# Interface edits in a minibinder against glycine cleavage system H protein

The starting design is an 88-residue minibinder that rests two of its helices against the glycine cleavage system H protein of Cutibacterium.

Target sequence: MTEIPDDVLCTSDHLWIRPGNGDRVRVGVTSALLDQFGPVESLSLPDDGEEIVAGDTCGDLEFSSRSWEFVSPFAGEVVSVNQSVDTDLLEADPWGDGWLFDVRLSDPEELNELLDPDEYLASMGE

Starting binder sequence: SSEEEARRIYERIRDELLKAAGELSPSDLNKLVAELAIENGARSPEVVENIAGLLYADLGVSEDSLRFLVRMMQAAKKFKKIKEELEQ

Binder helix 4 lays Leu66, Leu69, Val70 and Met73 across a largely nonpolar patch around target Leu9, Pro108 and Leu111. Farther along, binder Lys77 and Lys78 form salt bridges with target Glu119 and Asp116, respectively. On helix 2, Pro26 meets target Asp6, and Ser27 hydrogen-bonds to target Asp116 and Asp118. All structures and binding effects here are computed, not measured.

## Round 1: Met73→Arg

By the model's reckoning, the Met73→Arg variant is a weaker binder than the starting design. The methionine lies against target Glu109, Leu111 and Asn112, whereas the arginine variant cannot be placed reliably. A charged group may suit this spot poorly despite the nearby glutamate. The start remains the working design.

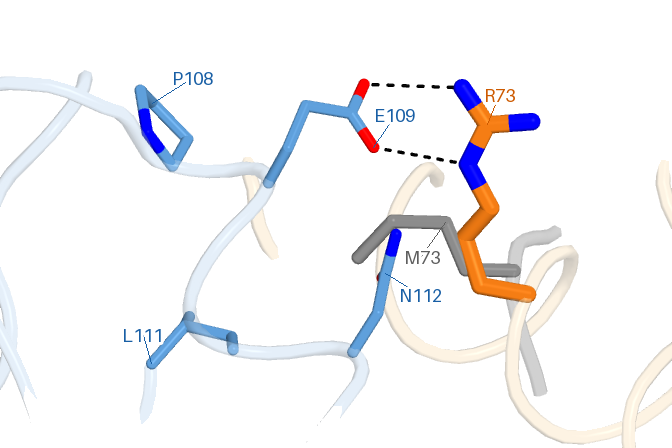
Met73→Arg, with the old side chain gray, the new one orange, and target Pro108, Glu109, Leu111 and Asn112 blue. Each close-up shows one of several predicted models, with close polar atoms joined by dashes; a bond that most other predictions lack is treated as absent in the text.

## Round 2: Asp28→Lys and Arg67→Pro

Introduced together, Asp28→Lys and Arg67→Pro produce a large gain in predicted binding. On helix 2, Asp28 sits near the like-charged target Asp118, and lysine replaces that pairing with a salt bridge. On helix 4, proline rests against target Pro19, which arginine only grazes. Relief of charge repulsion is a plausible cause, but neither edit is tested alone. Both enter the working design.

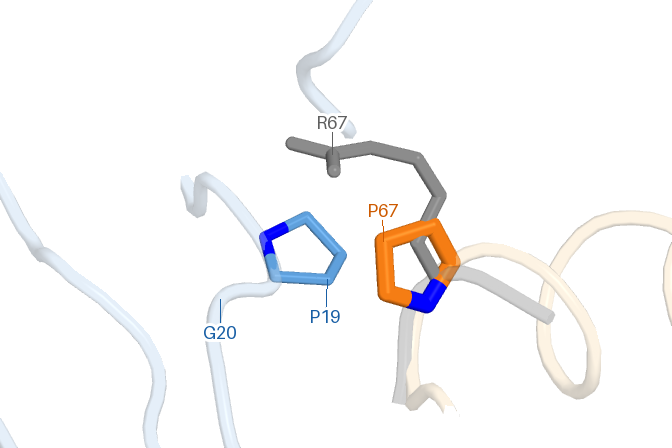
Arg67→Pro beside target Pro19 and Gly20.

## Round 3: Ser25→Asn and Met73→Leu

Consider Ser25→Asn with Met73→Leu. Relative to the working design, predicted affinity is lowered. Asn25, in a binder loop, gains a hydrogen bond to target Asp118 while binder Ser27 loses its own. Leucine touches target Glu109 and Asn112 just as methionine does, so the contacts offer no clear cause. Neither edit is kept.

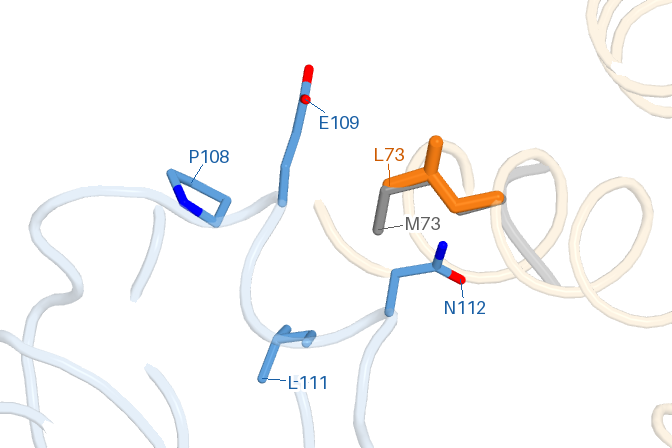
Met73→Leu near target Glu109, Leu111 and Asn112.

## Round 4: Leu66→Ala and Gln74→Leu

With Leu66→Ala and Gln74→Leu included, the binder is expected to fall far short of the working design, and its placement becomes uncertain. Alanine probably cannot fill the space that Leu66 occupies among target Pro19, Asp23, Pro108 and Leu111. Gln74, also on helix 4, only skims the target, but its replacement may contribute. Both edits are dropped.

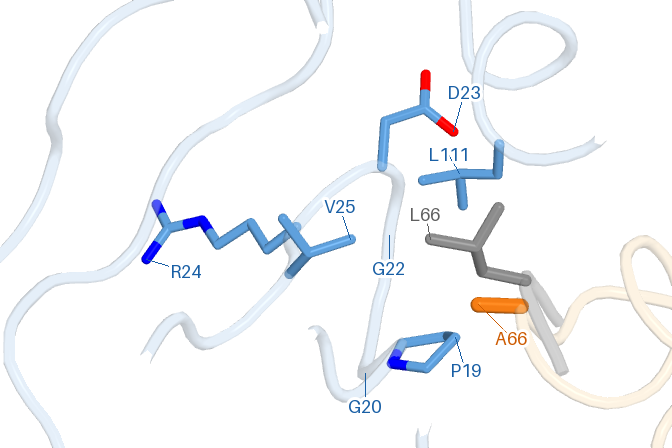
Leu66→Ala, overlaid on the earlier design's pose, with target Pro19, Asp23 and Leu111.

## Round 5: Pro26→Arg and Lys77→Phe

When introduced into this binder, Pro26→Arg and Lys77→Phe severely impair modelled binding, leaving no dependable pose. Phenylalanine can supply neither the lysine's salt bridge to target Glu119 nor its hydrogen bonds to the backbone of target Asn112 and Leu114. Losing the proline against target Asp6 may also matter. The working design stands.

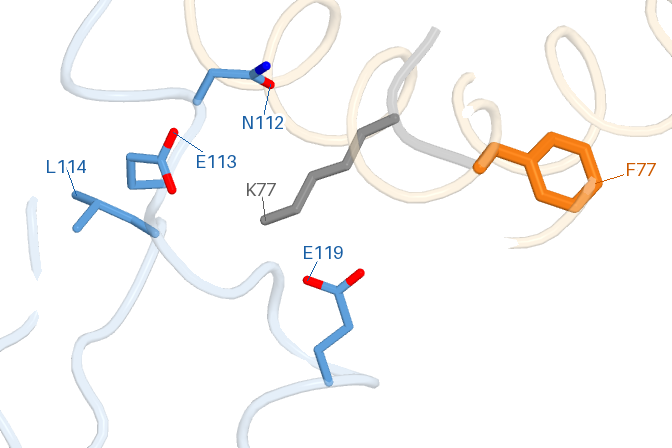
Lys77→Phe, overlaid on the earlier design's pose, with target Asn112, Leu114 and Glu119.

## Round 6: Lys78→Asn

If Lys78→Asn is engineered into the binder, the target is predicted to find it a much looser partner. Lys78 bridges target Asp116 and Glu119, while the shorter, neutral asparagine hardly reaches Asp116. Binder Ser27 also loses both hydrogen bonds. A new salt bridge from binder Lys81 to Glu119 apparently cannot compensate, and Lys78 stays.

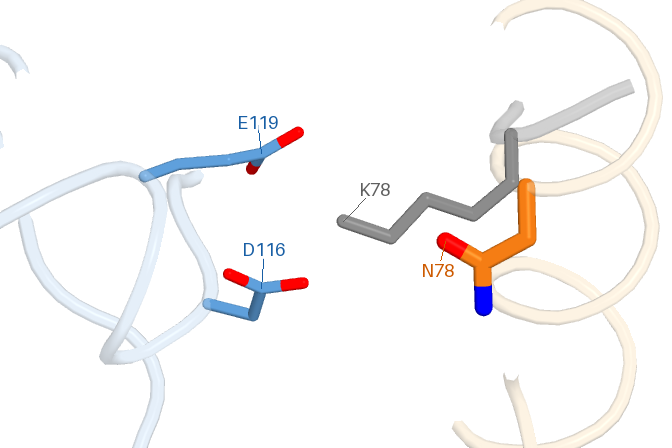
Lys78→Asn beside target Asp116 and Glu119.

## Round 7: Leu66→Val and Pro67→Lys

The variant with Leu66→Val and Pro67→Lys is computed to be a far weaker binder than the working design. Valine gives up target Leu111 and touches Leu105, and the two new residues form backbone hydrogen bonds with target Gly22 and Gly20. Meanwhile, binder Ser27 loses its bonds to target Asp116 and Asp118. The binder may be shifting toward one loop at the expense of another. Neither edit is retained.

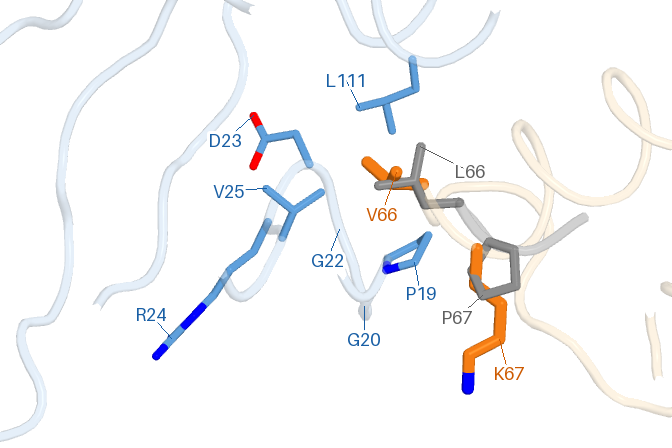
Leu66→Val and Pro67→Lys with target Pro19, Gly20, Gly22, Asp23 and Leu111.

## Round 8: Ser27→Lys

Introduced into the working design, Ser27→Lys produces a large loss in predicted binding and is set aside. A positive charge might seem apt beside target Asp116 and Asp118, but serine already fits closely and hydrogen-bonds to both. The variant has no well-defined pose, perhaps because lysine is too long for the space.

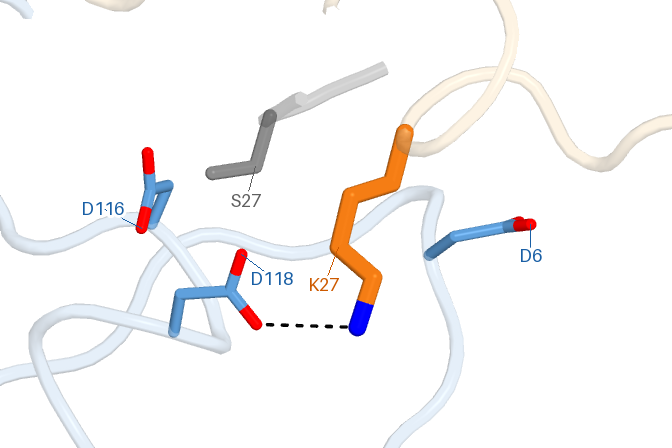
Ser27→Lys among target Asp6, Asp116 and Asp118.

## Round 9: Ser27→Arg

Consider Ser27→Arg. Modelled affinity drops sharply relative to the working design. Arginine has both a positive charge and hydrogen-bond donors for the target aspartates that serine holds, yet no reliable arrangement emerges. Size again seems to outweigh charge, and serine is retained.

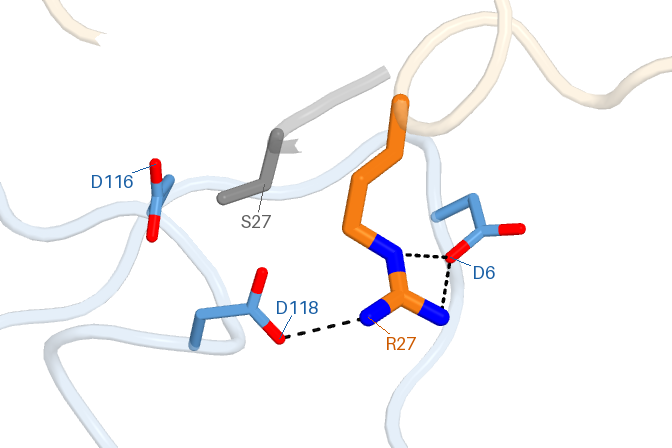
Ser27→Arg among target Asp6, Asp116 and Asp118.

## Round 10: Ser25→Asn

With Ser25→Asn alone, the binder is expected to track the working design closely. Ser25 scarcely reaches target Asp118; asparagine hydrogen-bonds to it as binder Ser27 lets go, apparently an even trade. The edit is not adopted. This result points to Met73→Leu as the likely source of the loss in round 3.

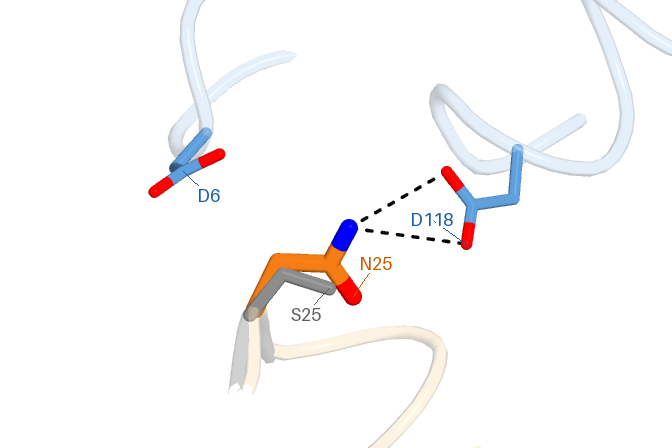
Ser25→Asn near target Asp6 and Asp118.

## Round 11: Lys78→Arg

When introduced into this binder, Lys78→Arg greatly impairs predicted binding. The charge is preserved, but the salt bridges move from target Asp116 and Glu119 to Asp116 and Asp118, and binder Ser27 loses its hydrogen bond to Asp116. The broader guanidinium group may intrude on the serine's site. Lysine stays.

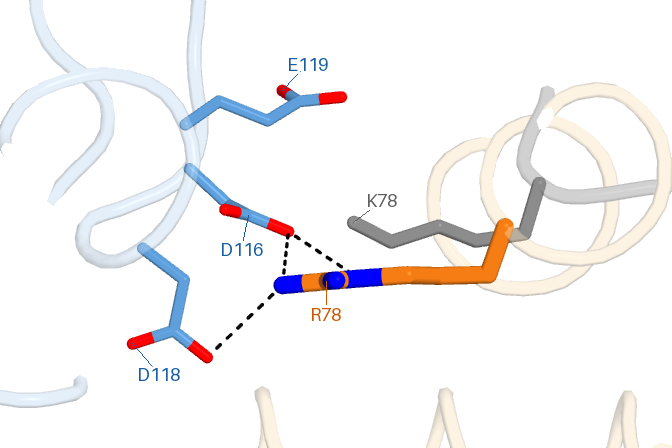
Lys78→Arg with target Asp116, Asp118 and Glu119.

## Round 12: Gln74→Tyr

If Gln74→Tyr is built in, the target is predicted to find the binder a tighter partner. Where glutamine makes only glancing contact, tyrosine lies against target Leu9, Asn112, Leu114 and Asp116 and hydrogen-bonds to the backbone of Leu111 and Leu114. Binder Met73 also regains contact with Leu111. The ring appears to fill spare room while its hydroxyl anchors it. Tyr74 joins the working design.

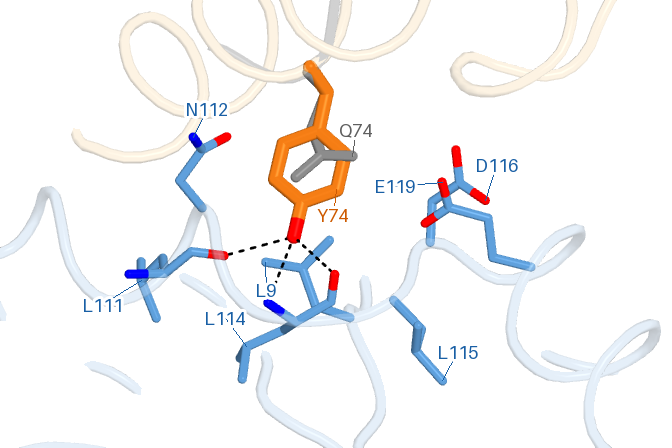
Gln74→Tyr with target Leu9, Leu111, Asn112, Leu114 and Asp116.

## Round 13: Ser27→Glu

By the model's reckoning, the Ser27→Glu variant binds far more weakly than the working design, and its position on the target is unresolved. The edit swaps a small hydrogen-bond donor for a longer acid beside target Asp116 and Asp118, probably adding repulsion to crowding. It is discarded.

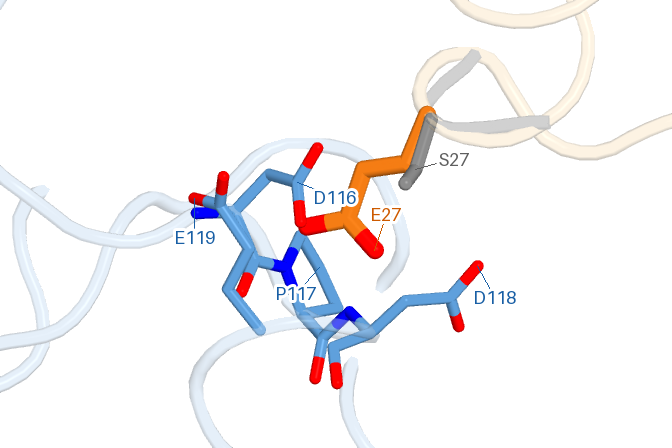
Ser27→Glu, overlaid on the earlier design's pose, with target Asp116, Asp118 and Glu119.

## Round 14: Ser27→Lys

Introduced into the working design that now carries Tyr74, Ser27→Lys again produces a large loss in computed binding. No convincing pose replaces the one in which serine bonds to target Asp116 and Asp118. The added contacts on helix 4 do not seem to make helix 2 more tolerant, so Ser27 remains.

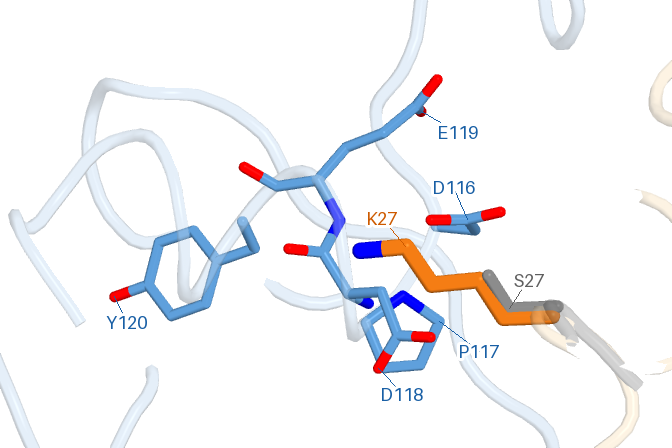
Ser27→Lys, overlaid on the earlier design's pose, with target Asp116, Pro117 and Asp118.

## Round 15: Pro67→Val

Consider Pro67→Val. Relative to the working design, predicted affinity is raised. Valine touches target Pro19 less than proline does, so the contacts do not explain the gain. One possibility is that restoring a backbone amide hydrogen benefits helix 4. Val67 is carried forward.

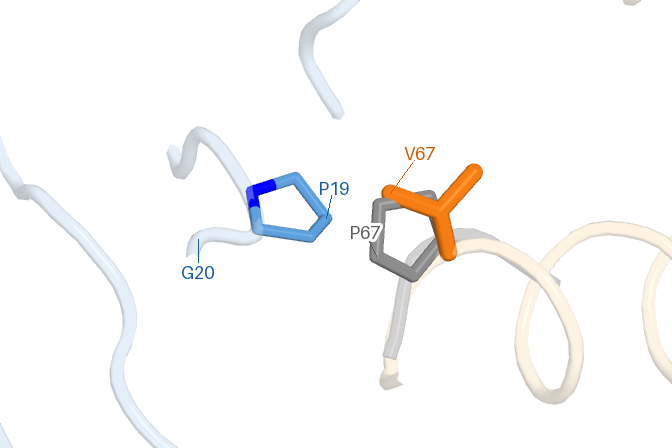
Pro67→Val beside target Pro19 and Gly20.

## Round 16: Tyr74→Arg

As long as Tyr74→Arg is included, the binder is expected to underperform the working design by a wide margin. Arginine adds salt bridges to target Asp116 and Glu119 but, of the tyrosine's packing, keeps only that with target Leu9. Binder Lys28 loses its bridge to target Asp118, and binder Leu69 and Val70 part from target Pro108 and Leu9, respectively. The new charge pairs seem not to repay these losses, and tyrosine stays.

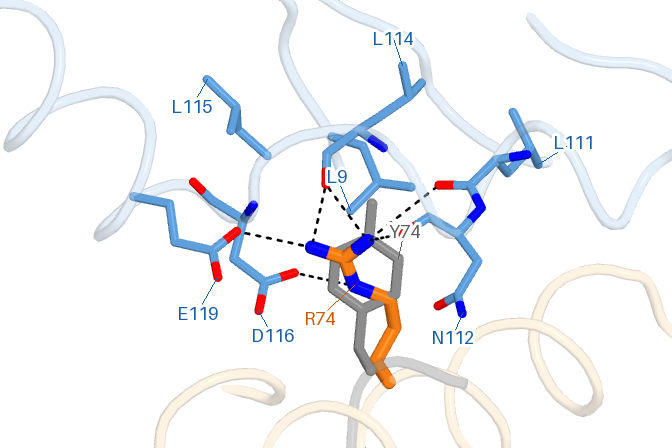
Tyr74→Arg with target Leu9, Leu114, Asp116 and Glu119.

## Round 17: Tyr74→Ile and Lys77→Leu

Introduced together, Tyr74→Ile and Lys77→Leu severely impair modelled binding, and the variant cannot be docked with confidence. Neither aliphatic side chain can reproduce the hydrogen bonds to the target backbone at Leu111, Asn112 and Leu114, or the salt bridge to Glu119. Their separate effects are unknown, and both are rejected.

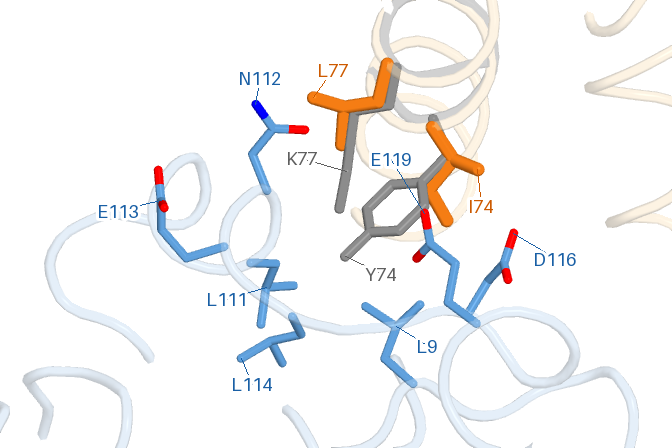
Tyr74→Ile and Lys77→Leu, overlaid on the earlier design's pose, with target Leu111, Asn112, Leu114 and Glu119.

## Round 18: Glu63→Asp and Tyr74→Arg

If Glu63→Asp and Tyr74→Arg are engineered in, the target is predicted to find the binder a much looser partner. Binder loop position 63 makes no lasting target contact with either acid. Arg74 again pairs with target Asp116 and Glu119 while most of the ring's packing disappears, and binder Ser27 and Lys28 lose their bonds to target Asp118. Given round 16, arginine is the likely cause. Neither edit is kept.

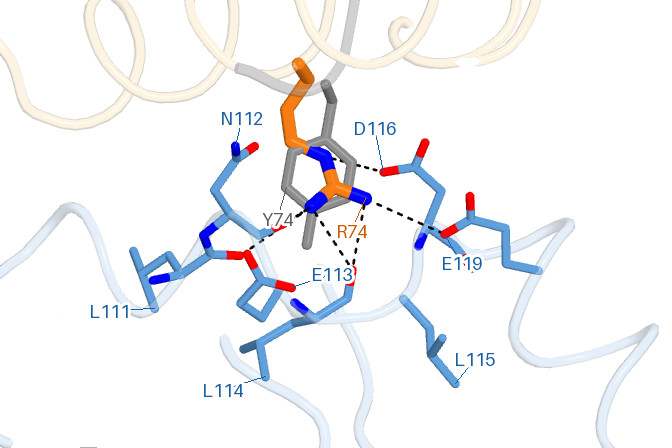
Tyr74→Arg with target Leu111, Asn112, Leu114, Asp116 and Glu119.

## The final design

The best design overall is the one from round 15, which differs from the start by Asp28→Lys, Arg67→Val and Gln74→Tyr. It is predicted to bind far better than the start, with a confidently modelled interface.

Final binder sequence: SSEEEARRIYERIRDELLKAAGELSPSKLNKLVAELAIENGARSPEVVENIAGLLYADLGVSEDSLVFLVRMMYAAKKFKKIKEELEQ

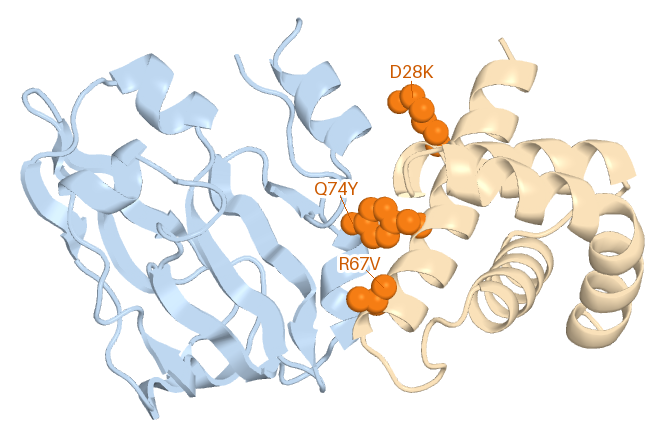
The final complex, with the target pale blue, the binder pale orange, and side chains that differ from the start as orange spheres.

## What this target wants from a binder

Against the acidic stretch of target Asp116, Asp118 and Glu119, the predictions favor a small hydrogen-bonding serine at binder position 27 and lysines at 28, 77 and 78. The support for Lys28 and Lys77 comes only from paired edits.

Across the patch around target Leu9, Pro108 and Leu111, they favor a nonpolar helix face with Leu66 and Met73, alongside Leu69 and Val70, which are never varied. Position 74 does best with tyrosine, which combines ring packing with hydrogen bonds to the target backbone. At 67, valine is preferred to proline despite making little contact.

The predictions argue against long charged side chains at 27, smaller ones at 66 and nonpolar ones at 77, the last two again judged from paired edits. They also disfavor asparagine at 78 and arginine at 73, 74 or 78. Although the site is acidic, positive charge appears to help only where it leaves the neighboring packing and hydrogen bonds intact.